Q: How does a binder grip a largely helical surface where acidic side chains and histidines sit among greasy ones? It has to cover nonpolar atoms without leaving polar groups short of partners. The target is a DUF7674 domain-containing protein from Actinomycetes, and the design is a 78-residue minibinder.

Target: MQLVSDLVTRIPEFRRTYETHVFHQGGVLPHVFFWDVVQDTVRSFLGEAPDAADWRRTLDFLEEQSARGVLGIDEVIVTSFLGDLPSPQEPGHAIVEQLGPVMAAKFVRIRPLG

Starting binder: SLEEQIEFNKRVIKTLSEELEVVESAREKYRKLNYSDFSEEDAKEIEKVKKIIEEKYEVIKRRRERYKKELEELLKLQ

Here is the predicted structure of the unmutated complex.
Amino acid sequence: MQLVSDLVTRIPEFRRTYETHVFHQGGVLPHVFFWDVVQDTVRSFLGEAPDAADWRRTLDFLEEQSARGVLGIDEVIVTSFLGDLPSPQEPGHAIVEQLGPVMAAKFVRIRPLG
Amino acid sequence: SLEEQIEFNKRVIKTLSEELEVVESAREKYRKLNYSDFSEEDAKEIEKVKKIIEEKYEVIKRRRERYKKELEELLKLQ
């Protein structure tokens, strides 16, 4: 999956997470890996993970990838990043307000109530 | 379109099922480890890994259930 390798290349802070994922799973599972991406991004947003990738850079990267309209990329971003963002009652839900226009439109479609 | 949404959900369910199968295999490999073969420090690390794998299994399983329910709703609209 090019999405994961491109993420790690662009944002080296994901390298350790990637290596751990491959070690545990025996390969790259994009939907599983993106659970780690969501958690790191939200923790960065909340100021709780100083060594994790900066949430702004992660959102910028994902916005670029989502704008490409590639089906397999969009599948992972929509289902395993946007779909797993915090609910309105959970810490970090405010990150939804920081989505770029492409991802924001897709988020509203899959989670119209927030 | 409705048909496009149905096909998207079917594809996602299929992909998540494939990933679950791999996670299940990893889960079984770690479950079979005999802790007497490892130091106390190594056994603690193995237990941490097992917990991580279990959490990811449950997350992906719940995600797949969400899309299965959504597919059911979409099919009612046909």
């Amino acid at each position: 999956m090019q999405l994961v390798s491109d993420l790690v290349t662009r944002i080296p802070e994901f390298r350790r997470t990637y290596e751990t994922h491959v070690f545990h799973q025996g390969g790259v599972l994009p939907h599983v890996f993106f659970w780690d991406v969501v958690q790191d991004t939200v923790r960065s947003f909340l100021g709780e993970a100083p060594d994790a990738a900066d949430w702004r850079r992660t959102l910028d990267f994902l916005e670029e990838q989502s704008a490409r309209g590639v089906l397999g990329i969009d599948e992972v971003i929509v289902t395993s990043f946007l779909g797993d963002l915090p609910s309105p009652q959970e810490p970090g839900h405010a990150i939804v307000e920081q989505l770029g226009p492409v991802m924001a439109a897709k988020f509203v479609r899959i989670r119209p109530l927030g | 379109s409705l048909e496009e949404q149905i096909e998207f959900n079917k594809r996602v369910i299929k992909t998540l099922s494939e990933e679950l199968e791999v996670v299940e295999s990893a889960r079984e490999k770690y479950r079979k480890l005999n802790y007497s073969d490892f130091s106390e420090e190594d056994a603690k690390e193995i237990e941490k890994v097992k917990k991580i794998i279990e959490e990811k299994y449950e997350v992906i399983k719940r995600r797949r259930e969400r899309y299965k329910k959504e597919l059911e709703e979409l099919l009612k609209l046909q």

A: Each mutant is compared with the parent sequence, meaning the best binder so far. The structures and binding effects are all model predictions, so experiments might show something different.

Q: What does V49I do in the binder's second helix?

A: Computed binding is about level, and the parent sequence stays. Valine and isoleucine both rest against target His24, so the extra carbon seems to add little.

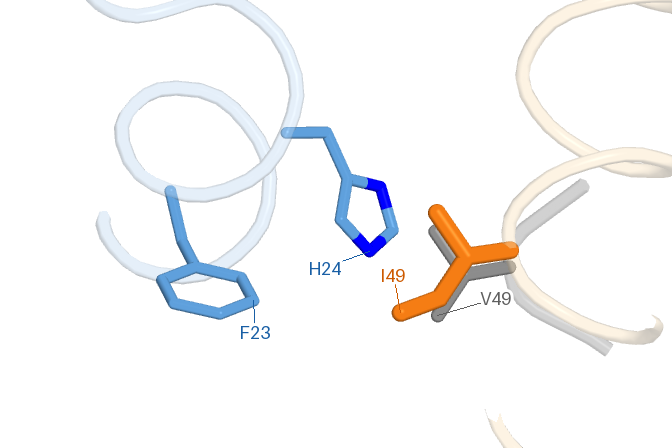
V49I beside target Phe23 and His24, with the old side chain gray, the new one orange and target residues blue. Dashes in these pictures mark polar contacts in a single prediction; only those that persist from model to model count as bonds in the text.

Q: And R63L, farther along that helix?

A: Computed binding goes down. Binder Arg63 hydrogen-bonds to the target's His31 backbone and Ser80, and forms a salt bridge with its Asp84. Leucine can do none of this and only grazes the patch, which probably explains the loss.

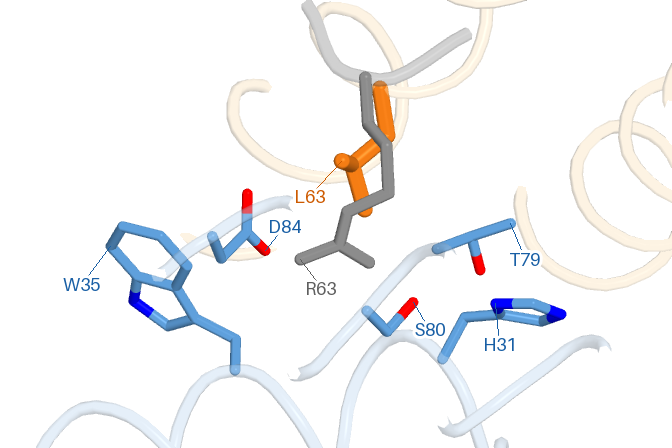
R63L with target His31, Ser80 and Asp84.

Q: What about R63Y at the same position?

A: It is computed to be strongly unfavorable, and the mutant cannot be placed reliably on the target. Tyrosine can donate a hydrogen bond, but its rigid, neutral ring is presumably a poor substitute for a flexible cation beside target Asp84.

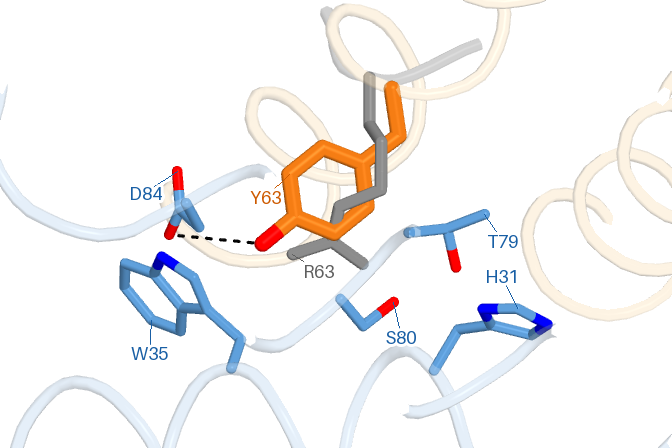
R63Y with target His31, Trp35, Ser80 and Asp84.

Q: How does K56M, also in helix 2, fare?

A: Computed binding drops sharply. Binder Lys56 lies against target Val32 and pairs with target Asp36. Methionine keeps the Val32 contact and reaches target Trp35, but that added packing apparently cannot make up for the lost salt bridge.

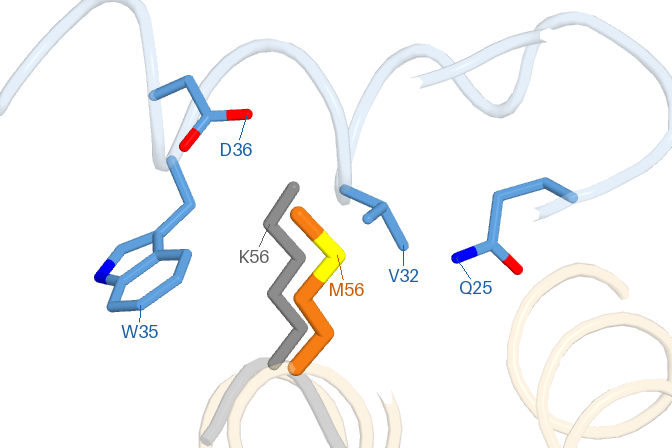
K56M with target Val32, Trp35 and Asp36.

Q: What happens with T15S+E19P+V22L in helix 1?

A: Computed binding goes far down, with no dependable bound structure. In the parent sequence, Thr15 hydrogen-bonds to target Glu75, Glu19 bonds to the backbone of target His31 and Val32, and Val22 touches target Leu29. Proline removes the carboxylate and tends to break helices, making it a suspect, though the changes are not separated.

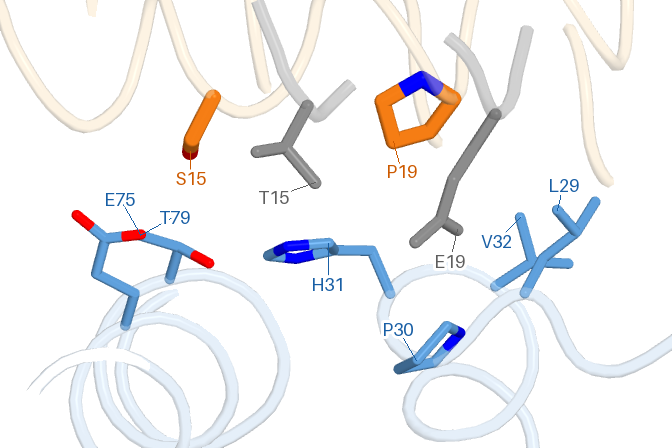
E19P and T15S with target Leu29, His31, Val32 and Glu75.

Q: Does V23L make a difference?

A: Computed binding hardly moves, so valine stays. Binder Val23, in helix 1, only skims the target, whereas leucine settles against target Leu29 and Val32. Closer contact brings no clear predicted benefit here.

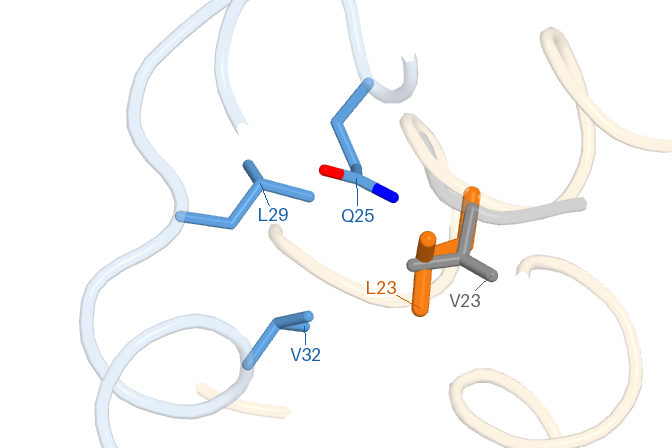
V23L with target Gln25, Leu29 and Val32.

Q: What about R11M, earlier in helix 1?

A: This change is computed to be very unfavorable. Like binder Arg11, methionine touches target Leu71, and it adds contact with target Glu75. Elsewhere, binder Arg63 trades its backbone bond from target His31 to Thr79, and binder Arg66 loses its salt bridge to target Asp84. Those shifts, or losing a positive charge near Glu75, may be responsible.

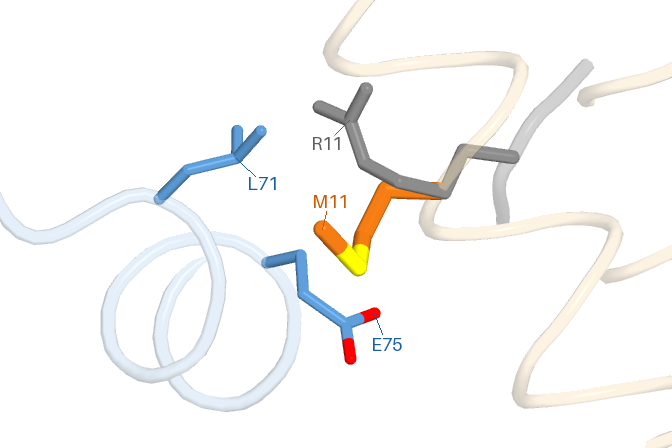
R11M with target Leu71 and Glu75.

Q: And L16F, in the same helix?

A: Computed binding goes up, and Phe16 joins the parent sequence. Both side chains lie against target His31, so the contacts alone do not explain the gain. A flat aromatic ring may fit the histidine better than branched leucine does.

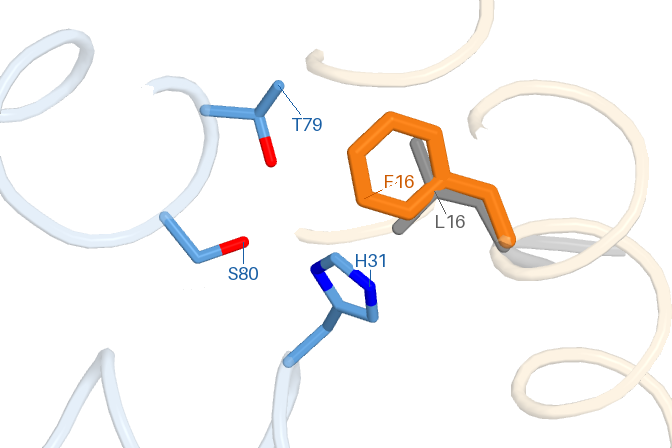
L16F with target His31, Thr79 and Ser80.

Q: How does F8Y+V59F+R63Y compare with that parent sequence?

A: There is a large fall in computed binding, and the mutant's placement is uncertain. Binder Phe8 ordinarily covers target Glu75, Val78 and Thr79, while binder Val59 meets target Trp35. Enlarging them might cause crowding, but R63Y is already very unfavorable alone and could suffice.

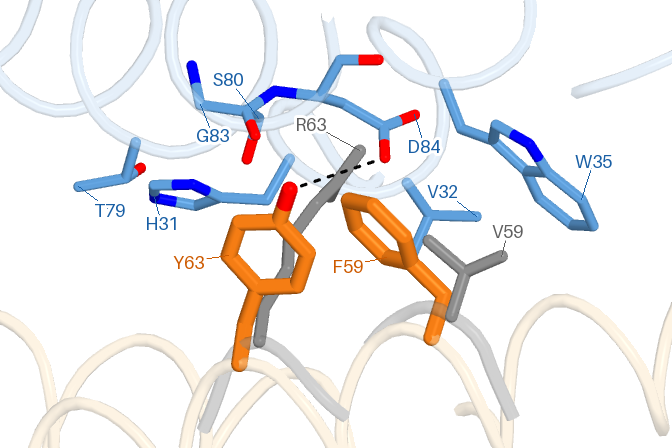
R63Y and V59F with target His31, Trp35, Ser80 and Asp84.

Q: What does V23K do?

A: It sends computed binding steeply down, leaving no trustworthy arrangement of the complex. Binder position 23 accepts valine or leucine, so the likely trouble is bringing a charge up to the target's nonpolar Leu29 and Val32.

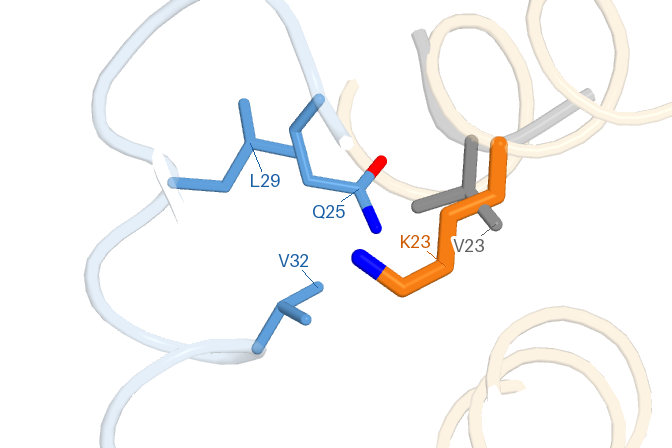
V23K laid onto the parent sequence's pose, with target Gln25, Leu29 and Val32.

Q: And R66W, toward the end of helix 2?

A: It is computed to be highly unfavorable. Binder Arg66 hydrogen-bonds to the backbone of target Gly83 and pairs with target Asp84, while tryptophan finds no lasting contact. This spot appears to reward charge and reach over bulk.

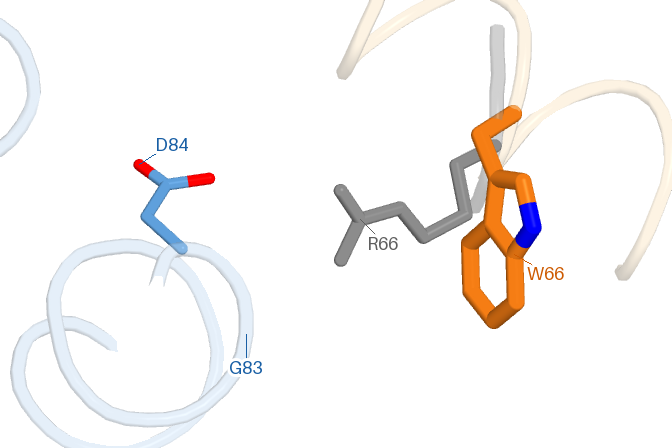
R66W with target Gly83 and Asp84.

Q: What comes of R11A?

A: Computed binding goes down. In the current parent sequence, Arg11 lies along target Leu71 and Glu75 and forms a salt bridge with the latter. Alanine scarcely reaches Glu75. Since methionine also fares badly, charge probably matters, although these contacts do not explain why alanine costs less.

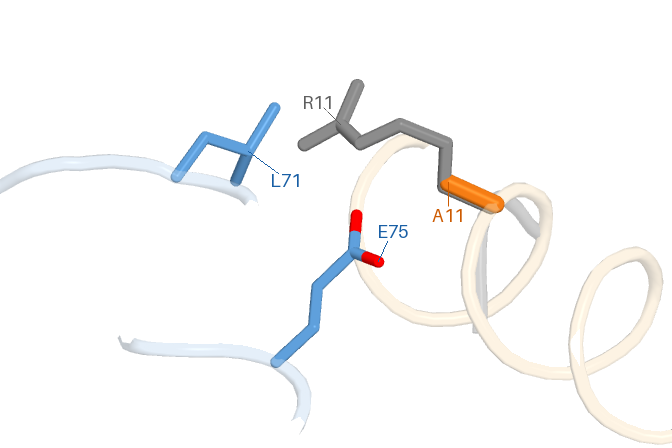
R11A with target Leu71 and Glu75.

Q: How about V12L+F16K+R63Y?

A: Computed binding falls a long way, and no reliable complex emerges. The changes enlarge binder Val12 against target Glu75 and Thr79, replace the ring beside target His31 with a charge, and repeat the costly Tyr63 in the binder. Their shares cannot be told apart.

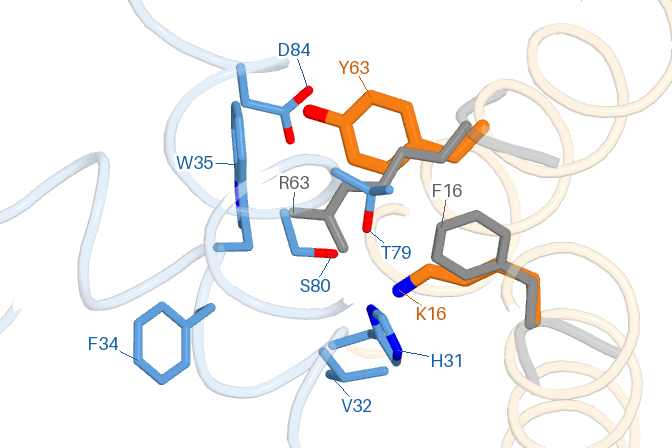
R63Y and F16K laid onto the parent sequence's pose, with target His31, Thr79, Ser80 and Asp84.

Q: What is the result of A26K+V49I+R63K?

A: The combination is computed to be favorable, and all three changes enter the parent sequence. In helix 1, binder Lys26 rests on target Gln25, which alanine hardly reaches. Binder Ile49 stays on target His24. Binder Lys63 keeps the links to target Ser80 and Asp84, and bonds to the backbone of target Thr79 instead of His31. The binder's Phe16 also gains contact with target Thr79, and its Glu19 with target Pro30, while its Ile60 leaves His31. V49I alone is about neutral, but no single change can be credited.

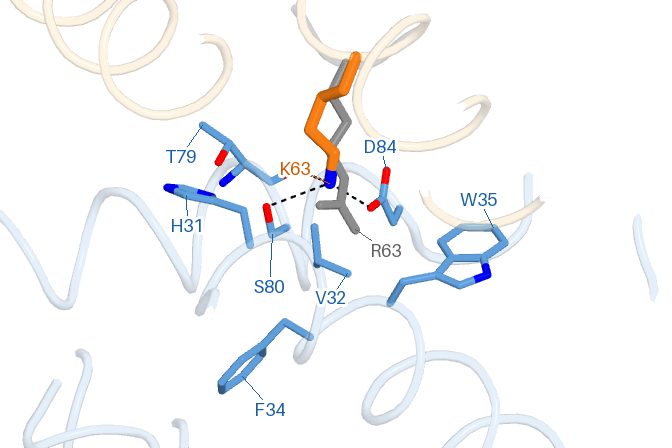
R63K with target His31, Thr79, Ser80 and Asp84.

Q: From there, what does V23L+K26Q+K56D do?

A: Computed binding goes down. Binder Leu23 meets target Leu29, binder Gln26 bonds to the backbone of target His24, and binder Asp56 bonds to target Gln25. However, position 56 loses both its salt bridge to target Asp36 and its contact with target Trp35. The missing charge pair is a plausible cause, as with K56M, though it is not isolated here.

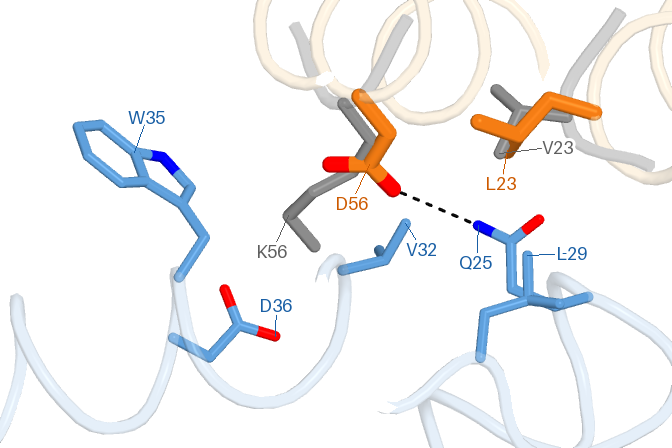
K56D and V23L with target Gln25, Leu29, Val32, Trp35 and Asp36.

Q: And F8G+I52T+E55L?

A: This set is computed to be unfavorable. Glycine gives up binder Phe8's packing across target Glu75, Val78 and Thr79, and generally weakens helices. In helix 2, Thr52 still touches target His24, but Leu55 cannot keep Glu55's hydrogen bond to target Trp35. Either loss could contribute.

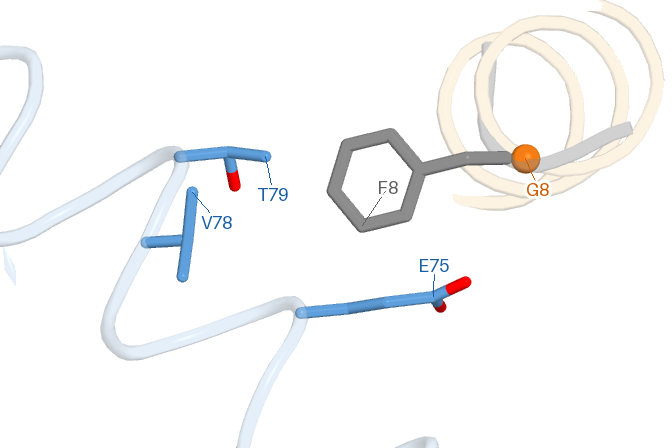
F8G with target Glu75, Val78 and Thr79.

Q: What does E19R do by itself?

A: Computed binding plunges, and the model cannot settle on a placement. Binder Glu19 nestles against target Leu29, Pro30 and His31 and hydrogen-bonds to the His31 and Val32 backbone. A carboxylate accepts bonds from backbone NH groups, whereas arginine is a bulkier donor, so the chemistry is probably mismatched. That also fits the mutant containing E19P.

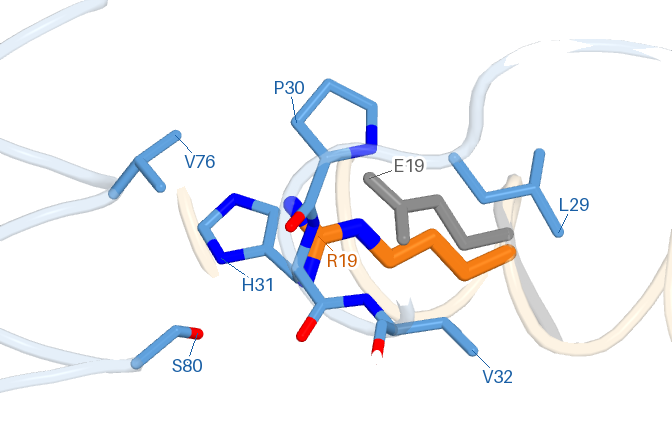
E19R laid onto the parent sequence's pose, with target Leu29, Pro30, His31 and Val32.

Q: How does V12H fare in helix 1?

A: It is computed to be severely unfavorable, with no credible bound geometry. Binder Val12 fits against target Glu75 and Thr79, where a larger, more polar ring may lack room.

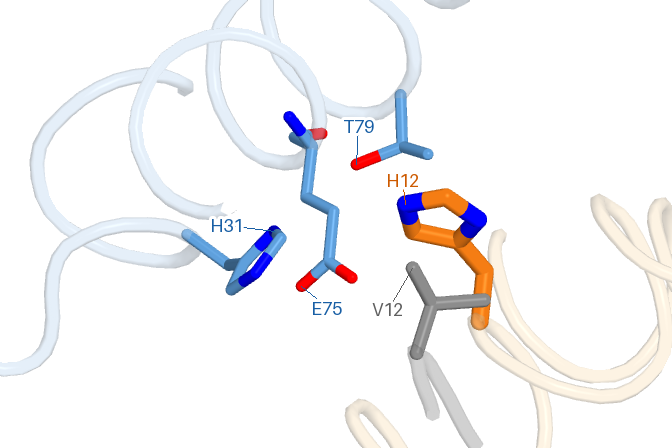
V12H with target His31, Glu75 and Thr79.

Q: What about I52D in helix 2?

A: Computed binding goes up, and the change is kept. Binder Ile52 simply leans on target His24, while aspartate holds that contact and adds a hydrogen bond. The bond seems to outweigh any repulsion from nearby target Asp36.

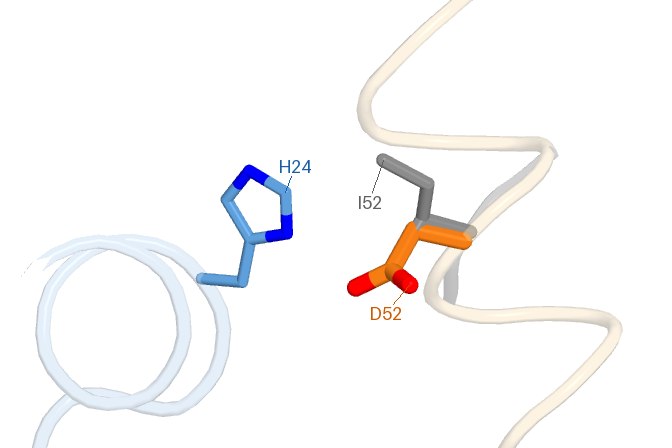
I52D with target His24.

Q: Which design comes out best overall?

A: The one carrying L16F+A26K+V49I+I52D+R63K. Its computed binding is far above the start's, and its interface is predicted with confidence.

Final binder: SLEEQIEFNKRVIKTFSEELEVVESKREKYRKLNYSDFSEEDAKEIEKIKKDIEEKYEVIKRKRERYKKELEELLKLQ

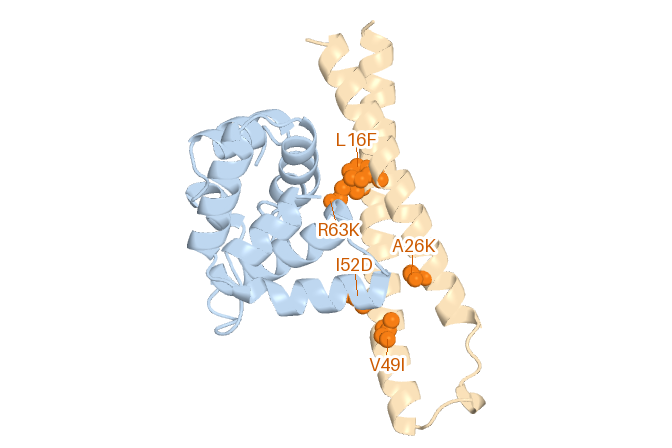
The final complex, with the target pale blue, the binder pale orange and side chains that differ from the start as orange spheres.

Q: So what does this target want from a binder?

A: The predictions favor flexible positive side chains at binder positions 11, 56, 63 and 66, with the first facing target Glu75, the second target Asp36 and the other two target Asp84. They also favor well-placed hydrogen-bond acceptors: binder Glu19 at the backbone of target His31 and Val32, and binder Asp52 at target His24.

For packing, they favor an aromatic Phe16 against target His31, a compact Val12 against target Thr79 and a nonpolar residue at binder position 23. Support for the binder's Phe8, Lys26 and Glu55 comes only from combined changes.

The binder changes they disfavor are trading salt bridges for hydrophobic bulk, reversing the charge at 19, and placing lysine at 23, histidine at 12 or tyrosine at 63.